Side-chain swaps in a minibinder for an SRPBCC family protein

Our target was an SRPBCC family protein from Actinomycetes.

Target sequence: MAIVEKSTILGASADAVWAAVKTPSAFRRVTRGLVMMPVIRNRTDEWQLGETVVGWVFLFGFIPFSRHHLHVASISEDSRTLTSQERGGVVRKWNHDIVVTPVNESQCEYLDRIDISAGLLTPLIVVYAHWFYRMRQRRWRVLAKELKP

Starting binder: QASIIEALRKAREELREKAEQLKKAMKKNKNGKNGETTEEEEVELADEVIQLFFIIIIFSRFFLQ

Structure prediction before any mutation:
């Protein structure tokens, strides 16, 4: 078991960022060029509580990396928290919490917390997770500038 | 880090083992009646083999060059 946790300040309100977090289109935007998941590439509706998405994830758009399972375990409006339970390849558990917390009217804190289990391979997956979420949060900082009304 | 090198060594062993298991699963499905669990086993093994293969390539190129 390993925990990867990373947060950043985003230049948009908590409500604007939370609305984006609930959509696959924001997911695609912040992962563009890193990973692509064809089964959701044209999806326009919000994540639904209890849904499970299964499909291949491709690194850099073309390298098959994992047949990914993503289950939306909870969506809490009160705490602006989205939780998913994921797995794929050698990764048996990739439980992901996204938490959005207000800082002021125009800024929020965006947190990713990932609970990882991949057996003896867990150290390699942790290195990957640190890299992946660093890139993803950099892209969130760019996206947040576009969310301001 | 020494833990990354050890994890890569174990990943190579696991790839060899899973690839052999995948070969056996593919042969069984081709020659026999497919059960849902046998076909699902092949898909899960392929998923593991593919991910292991790319993890090893990426980390070998990045950390052991």
């Amino acid at each position: 078991m390993a925990i990867v946790e990373k947060s950043t300040i985003l230049g948009a309100s908590a409500d604007a960022v939370w609305a984006a977090v609930k959509t696959p289109s924001a997911f695609r935007r912040v992962t563009r060029g890193l990973v692509m998941m064809p089964v959701i590439r044209n999806r326009t509706d919000e994540w639904q509580l209890g849904e499970t998405v299964v499909g291949w994830v491709f690194l850099f758009g073309f390298i098959p990396f994992s047949r990914h399972h993503l289950h939306v375990a909870s969506i809490s409006e009160d705490s602006r928290t989205l939780t998913s339970q994921e797995r794929g390849g050698v990764v048996r558990k990739w439980n992901h919490d996204i938490v959005v917390t207000p800082v002021n009217e125009s800024q929020c804190e965006y947190l990713d917390r990932i609970d990882i289990s991949a057996g003896l391979l867990t150290p390699l997956i942790v290195v990957y997770a640190h890299w992946f979420y660093r890139m993803r949060q950099r892209r969130w900082r760019v996206l947040a500038k576009e969310l301001k009304p | 880090q020494a833990s990354i090198i050890e994890a890569l060594r174990k990943a190579r062993e696991e790839l060899r083992e899973k690839a052999e298991q995948l070969k056996k699963a593919m042969k069984k499905n081709k020659n026999g009646k497919n059960g849902e669990t046998t076909e699902e086993e092949e898909v899960e093994l392929a998923d593991e083999v593919i991910q292991l293969f790319f993890i090893i390539i990426i980390f070998s190129r990045f950390f052991l060059q």

Every structure and binding outcome here came from computation, not from measurement.

We began with two swaps in the binder's first helix, Ile4 to Leu and Lys10 to Ala. Ile4 had rested on the target's Pro123 and Leu124, and Lys10 on its Leu120. Due to these swaps, the predicted interaction was reinforced, and the mutant became the reference, the design we built on. Leu4 met Pro123 and Val127, while Ala10 still touched Leu120, although the binder's Asp47 slipped off target Gly89. Leucine may have fitted this nonpolar patch better, and alanine removed a charge beside it.

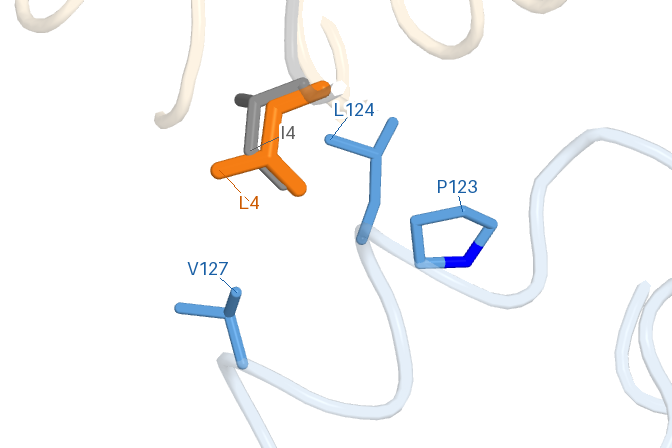
Ile4 to Leu near target Pro123, Leu124 and Val127, with the old side chain gray, the new one orange and target residues blue. Throughout, dashed lines are the polar contacts of just the one model drawn; the text follows the consensus of the predictions, so the two can differ.

Next came Leu4 to Ile, Glu14 to Ala, Leu52 to Glu and Ile55 to Val. Leu4 had held its new patch, and Glu14 had grazed target Val90 and Leu121. In the second helix, Leu52 had leaned on target Val90 and Ile55 on Phe65. Following these swaps, the binder was predicted to bind far more weakly, and no reliable pose emerged. My suspicion fell on Glu52, since a carboxylate pressed against valine gives up water and gets little back.

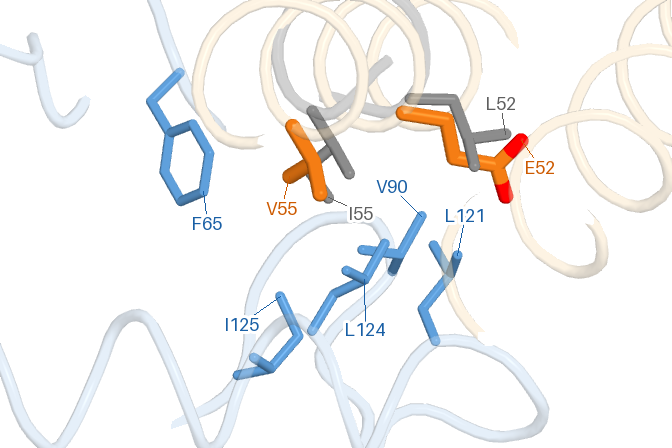
Ile55 to Val and Leu52 to Glu, with target Phe65, Val90, Leu121, Leu124 and Ile125.

Then we had Leu4 to Ala, Ile5 to Lys, Glu6 to Lys and Glu41 to Leu. Only Leu4 had made steady contact, with target Pro123 and Val127. Predicted affinity after these swaps stood below that of the reference. Ala4 merely brushed target Leu124, and the other new residues stayed clear of the interface. A methyl group was probably too short to cover that patch.

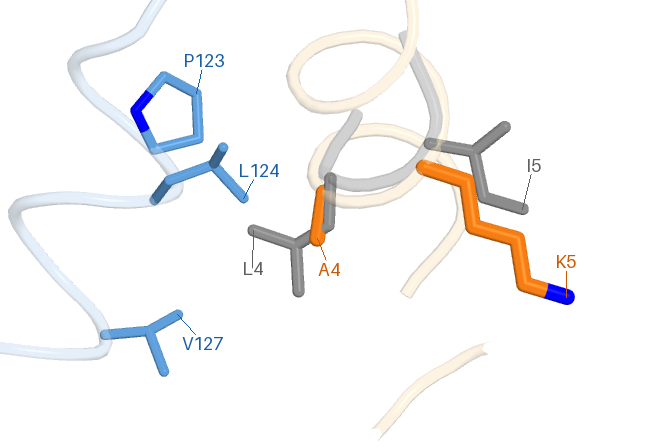
Leu4 to Ala and Ile5 to Lys, with target Pro123, Leu124 and Val127.

Another mutant combined Leu4 to Asn, Lys18 to Ala, Glu48 to Gln and Phe54 to Tyr. Besides Leu4's nonpolar contacts, this involved Lys18, near the like charge of target Arg92; Glu48, against target Gly89 and Val90; and Phe54, against target Ile63 and Pro64. From what the model said, the set likely diminished binding sharply, and the binder could not be placed with confidence. Any relief of repulsion may have been outweighed by putting an amide and a hydroxyl on greasy surfaces.

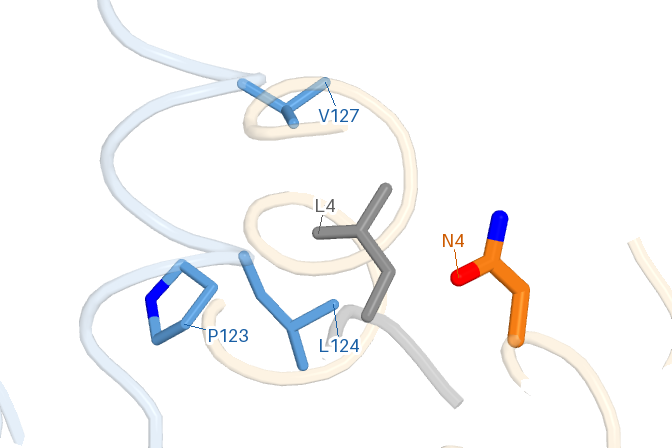
Leu4 to Asn laid onto the reference pose, with target Pro123, Leu124 and Val127.

We turned to three acidic residues, with Glu14 to Lys, Glu44 to Asp and Glu48 to Lys. Glu14 had skimmed target Val90 and Leu121, Glu44 had formed a salt bridge with Arg87, and Glu48 had lain over Gly89 and Val90. Due to these swaps, the modelled interaction was badly undermined, leaving no dependable pose. The lysines would have brought positive charge toward the target's Arg87 and Arg92, and the shorter aspartate may have strained the bridge.

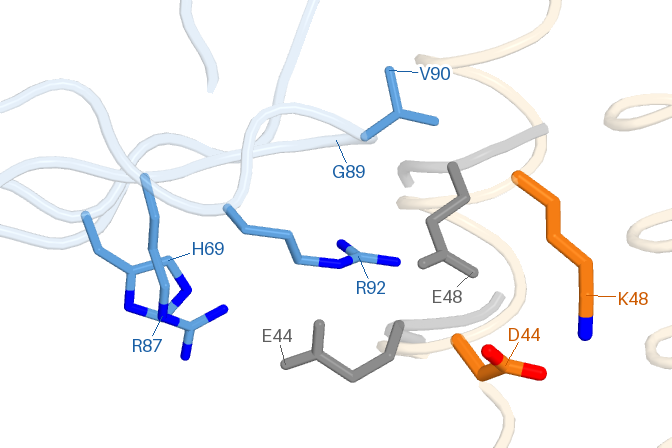
Glu48 to Lys and Glu44 to Asp laid onto the reference pose, with target His69, Arg87, Gly89, Val90 and Arg92.

Now consider Leu4 to Ile, Val43 to Glu and Arg61 to Tyr. Leu4 had covered target Pro123 and Val127, Val43 had sat against Arg67, and Arg61 had had no lasting partner. Following these swaps, the binder was expected to bind much more weakly, with its position unresolved. You might have thought glutamate would suit an arginine neighbour, and the starting binder had docked with Ile4, so the contacts did not explain this one.

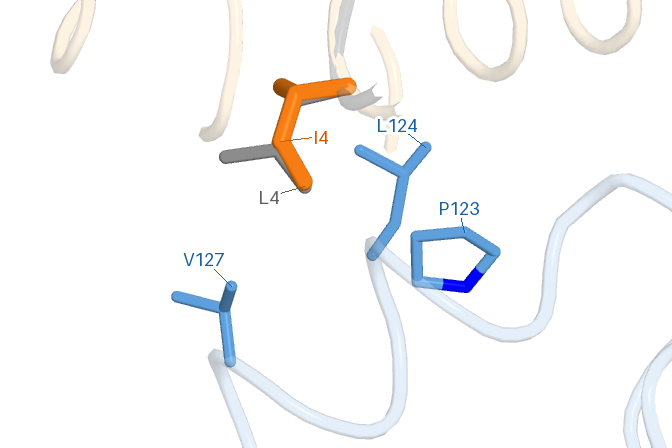
Leu4 to Ile, with target Pro123, Leu124 and Val127.

In the middle of the second helix came Glu48 to Arg, Gln51 to Ile and Phe54 to Ile. Glu48 had touched target Gly89 and Val90, and Phe54 Ile63 and Pro64. Gln51 had nestled against target Phe65 and Gly89 and hydrogen-bonded to the backbone of Val90. Computed affinity after these swaps stood far below that of the reference, without a credible pose. An isoleucine side chain cannot make that hydrogen bond, and Arg48 may have been repelled by target Arg92.

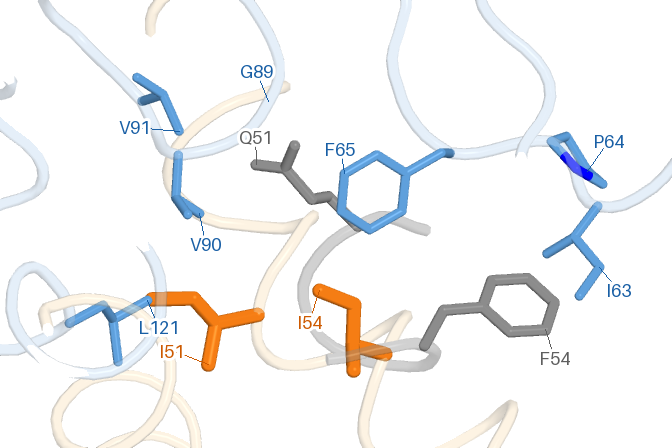
Gln51 to Ile and Phe54 to Ile laid onto the reference pose, with target Ile63, Pro64, Phe65, Gly89 and Val90.

We moved on to Leu8 to Trp, Leu52 to Ile and Ile55 to Arg. Leu8 had only just reached target Leu124, while Leu52 had met Val90 and Ile55 Phe65. From what the model said, these swaps likely weakened binding greatly, and no convincing complex formed. Arginine would have pushed a long, charged chain into a hydrophobic area, though the bulky tryptophan could also have disturbed the fit.

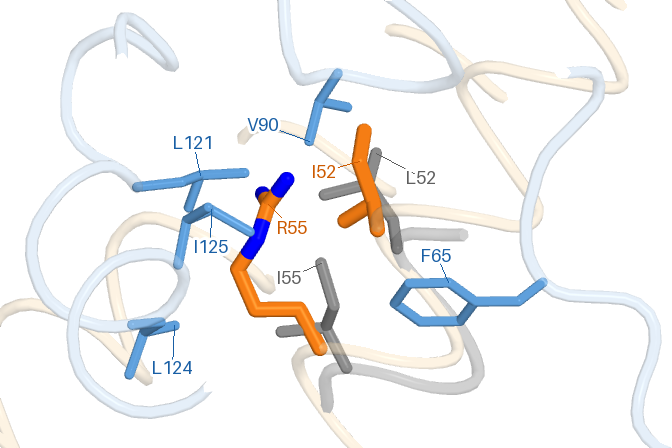
Ile55 to Arg and Leu52 to Ile laid onto the reference pose, with target Phe65, Val90, Leu121, Leu124 and Ile125.

The next mutant paired Glu48 to Gln with Ile50 to Thr. Glu48 had rested on target Gly89 and Val90, and Ile50 on Trp56. With these swaps, the predicted interaction was essentially undisturbed, and we kept the reference. Gln48 retained both contacts, and Thr50 touched Trp56 and Pro64. Position 48 apparently needed no negative charge, and threonine preserved isoleucine's branching. It also suggested that Gln48 had not caused the earlier failure that included it.

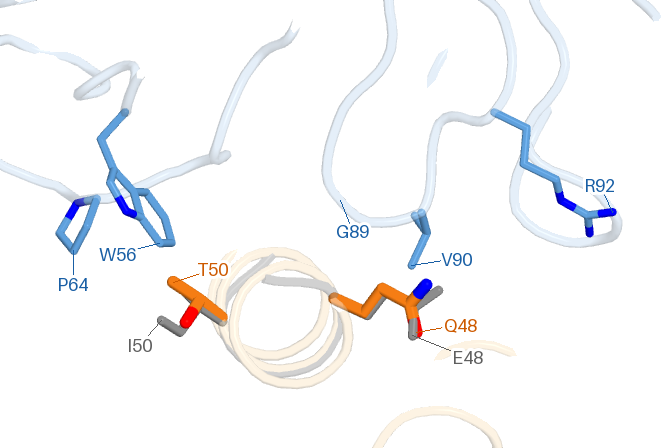
Glu48 to Gln and Ile50 to Thr, with target Trp56, Pro64, Gly89, Val90 and Arg92.

After that came Val43 to Glu, Glu48 to Gln, Ile50 to Ser and Gln65 to Asn. The first three had contacted the target at Arg67, at Gly89 and Val90, and at Trp56, respectively; the binder's Gln65 had been free. Following these swaps, predicted binding was far weaker, and the pose was uncertain. Glu43 had now appeared in two failures, which made it a suspect. Serine also lacked the methyl group that threonine could offer Trp56.

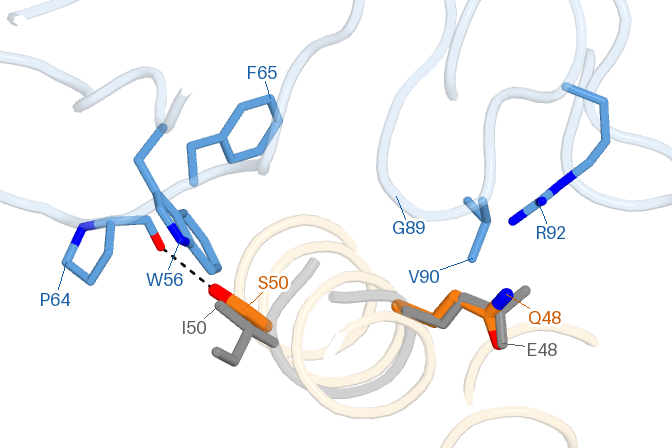
Glu48 to Gln and Ile50 to Ser, with target Trp56, Pro64, Phe65, Gly89, Val90 and Arg92.

Then came Glu14 to Met, Glu48 to Gln and Phe54 to Trp. Glu14 had hardly reached target Val90 and Leu121, Glu48 had covered Gly89 and Val90, and Phe54 had lain on Ile63 and Pro64. Predicted affinity after these swaps stood above that of the reference, so this mutant replaced it. Met14 settled on Leu121, Gln48 kept its partners, and Trp54 met Ile63 and Phe65. The binder's Glu44 also gained a salt bridge with target Arg92. A flexible nonpolar chain and a broader ring plausibly covered more hydrophobic surface, though I could not separate their contributions.

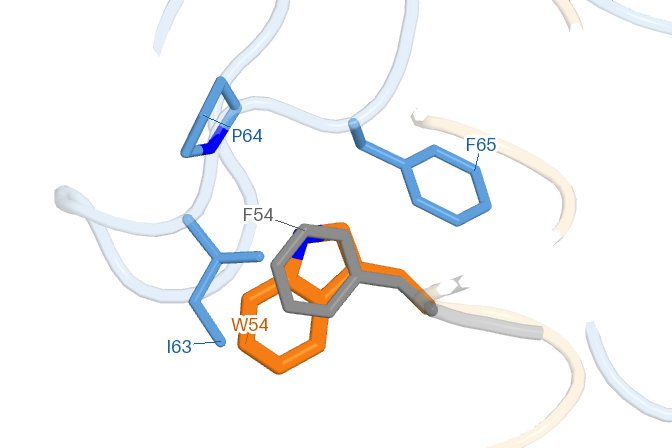
Phe54 to Trp, with target Ile63, Pro64 and Phe65.

On that background we had Ser3 to Lys, Asp47 to Ser, Ile50 to Thr and Leu64 to Asn. Ser3 had grazed target Pro123, Ile50 had touched Trp56, and Leu64 had lacked a partner. Asp47 had leaned on target Arg67 and hydrogen-bonded to the backbone there and at Gly89. From what the model said, the swaps likely enhanced binding, and we carried all four forward. Ser47 preserved those bonds, Thr50 met Trp56, Pro64 and Phe65, and Lys3 and Asn64 added no contacts. The binder's Gln51 now touched target Ser66, bonded to the backbone of Gly88, and formed a backbone-to-backbone hydrogen bond with Phe65. Smaller side chains may have let the helix sit closer.

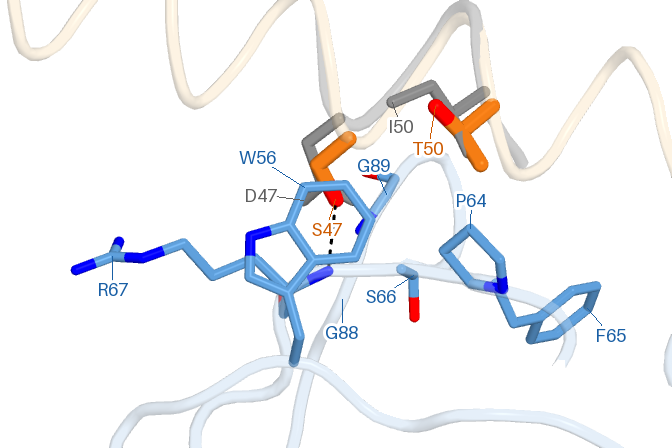
Asp47 to Ser and Ile50 to Thr, with target Trp56, Pro64, Phe65, Ser66, Arg67, Gly88 and Gly89.

Further along that helix came Leu52 to Ile, Ile55 to Tyr and Phe59 to Tyr. Leu52 had touched target Val90, Ile55 Phe65, and Phe59 Leu124 and Val127. Due to these swaps, the computed interaction was severely undermined. The binder adopted a different pose, in which none of the new residues held on to the target. Perhaps the original site had no room for the extra bulk and hydroxyl groups.

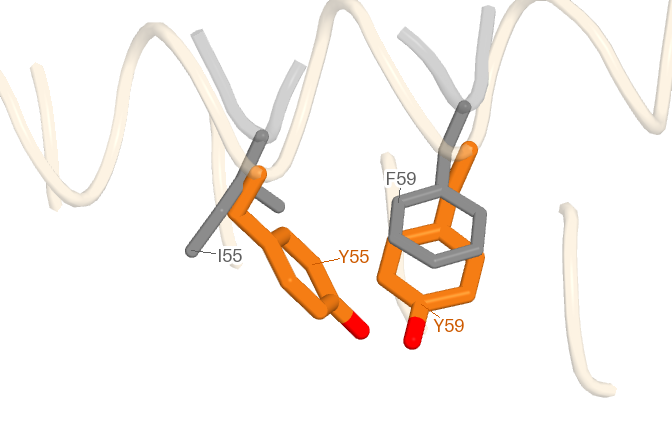
Phe59 to Tyr and Ile55 to Tyr, with the old binder laid onto the new pose and no target residue near enough to draw.

Next were Ala7 to Ser, Val43 to Ala, Ala46 to Arg and Phe63 to Leu. Ala7 had sat on target Pro123 and Leu124, Val43 had met Arg67, Ala46 had brushed Trp56, and the binder's Phe63 had made no steady contact. Following these swaps, the binder was predicted to bind more strongly, and it became the reference. Ser7 kept alanine's contacts and added a hydrogen bond to the backbone of target Leu120. The other positions touched much what they had before, so that small hydroxyl was the likeliest explanation, though it was not tested alone.

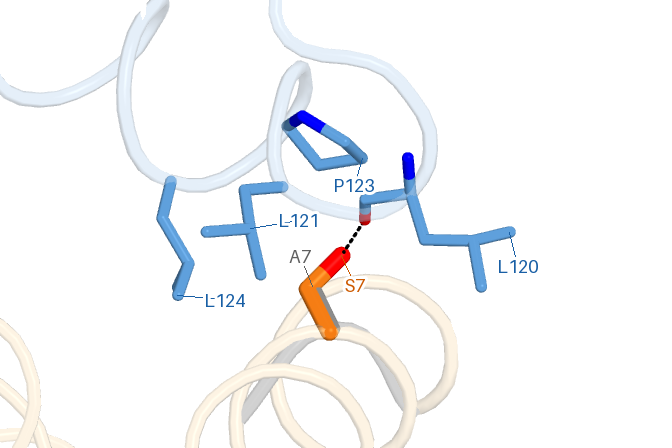
Ala7 to Ser, with target Leu120, Leu121, Pro123 and Leu124.

We then took Ser7 to Asp, Glu40 to Asp, Gln51 to Ser and Leu52 to Ala. Ser7 had bonded to target Leu120, Glu40 had formed a salt bridge with Arg67, Gln51 had engaged Phe65, Ser66 and Gly88 through Val90, and Leu52 had rested on Val90. Modelled affinity after these swaps stood far below that of the reference. Asp7 lost the hydrogen bond and Asp40 the bridge. Ser51 held Phe65 and Val90 but gave up the rest, and Ala52 scarcely reached Val90. The binder's Ile55 picked up target Leu124 and Ile125, but Leu4 came off its patch. Lost reach was a likely cause, along with aspartate's inability to donate a hydrogen bond.

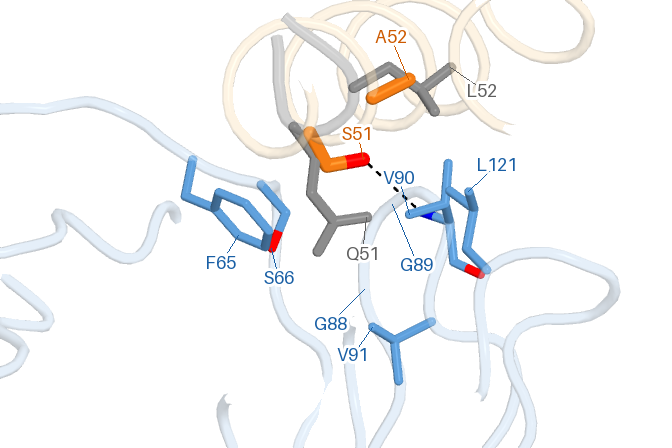
Gln51 to Ser and Leu52 to Ala, with target Phe65, Ser66, Gly88, Gly89, Val90 and Leu121.

Another mutant carried Ser47 to Tyr, Gln48 to Phe, Gln51 to Tyr and Ile55 to Tyr. Ser47 and Gln51 had hydrogen-bonded to the target's backbone, Gln48 had covered its Gly89 and Val90, and Ile55 had met Phe65. From what the model said, these swaps likely diminished binding drastically, and no trustworthy pose remained. So many rings probably crowded a face that had needed close approach.

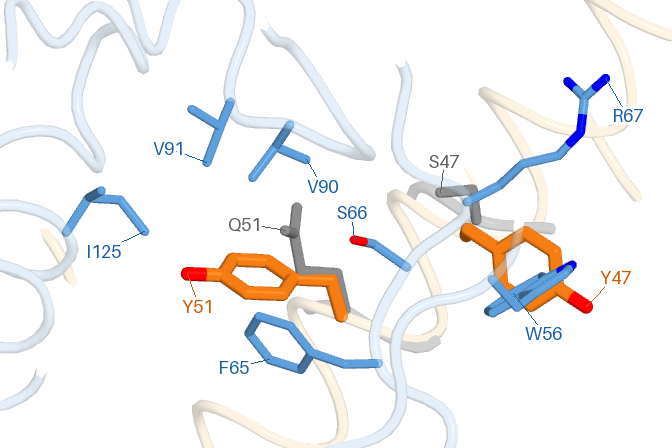
Gln51 to Tyr and Ser47 to Tyr laid onto the reference pose, with target Trp56, Phe65, Ser66, Arg67 and Val90.

Then we had Leu4 to Glu, Ala10 to Leu, Glu40 to Gln and Gln51 to His. Leu4 had spanned target Pro123, Leu124 and Val127, Ala10 had touched Leu120, Glu40 had paired with Arg67, and Gln51 had bonded to Phe65, Gly88 and Val90. Due to these swaps, the predicted interaction was heavily undermined. Glu4 and Leu10 kept the same neighbours, but Gln40 lost the salt bridge and His51 the bond to Gly88. The binder's Met14 and Gln48 also left target Val90, and Ala43 left Arg67. Those losses, plus a charge on the nonpolar patch, could account for the drop.

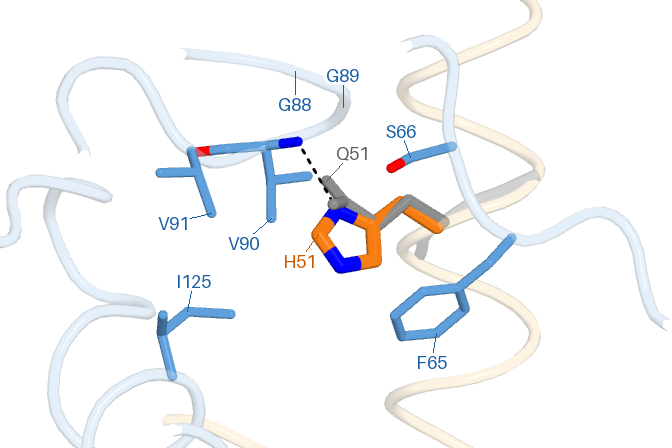
Gln51 to His, with target Phe65, Ser66, Gly88, Gly89 and Val90.

The best design was therefore the mutant that introduced Ser7, Ala43, Arg46 and Leu63, on top of the earlier retained swaps. It had a confidently modelled interface and was predicted to bind far better than the start.

Final binder: QAKLIESLRAAREMLREKAEQLKKAMKKNKNGKNGETTEEEEAELRSQVTQLFWIIIIFSRFLNQ

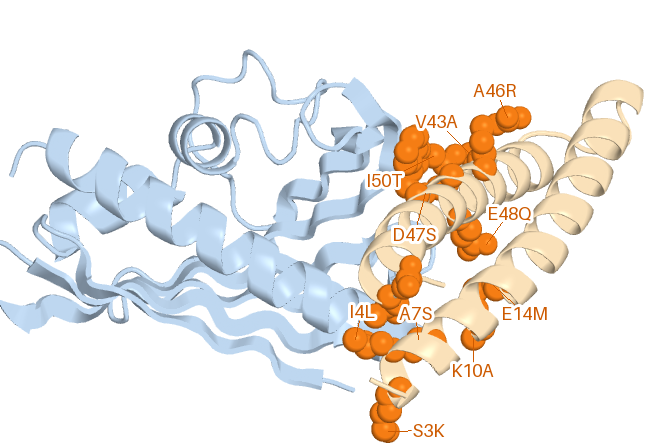
The final complex, with the target pale blue, the binder pale orange and side chains that differ from the start as orange spheres.

So what did this target want? Swaps always came in groups, so these lessons were inferences. On the first helix, the predictions favored leucine at 4 against target Pro123, Leu124 and Val127, serine at 7 to bond to Leu120, alanine at 10, and methionine at 14 against Val90 and Leu121.

On the second helix, they favored glutamates at 40 and 44, long enough to reach target Arg67 and Arg87, and compact residues at 43, 47 and 50. Ser47 and Gln51 supplied hydrogen bonds to the target's backbone, and every mutant that replaced Gln51 fared far worse. Glutamine suited 48, while Leu52, Trp54, Ile55 and Phe59 covered target Val90, Ile63, Phe65, Leu124 and Val127. The predictions argued against charges on those nonpolar surfaces, positive residues at 48, glutamate at 43, shortened side chains at 4, 40, 51 and 52, and bulky rings at 47, 51 and 55.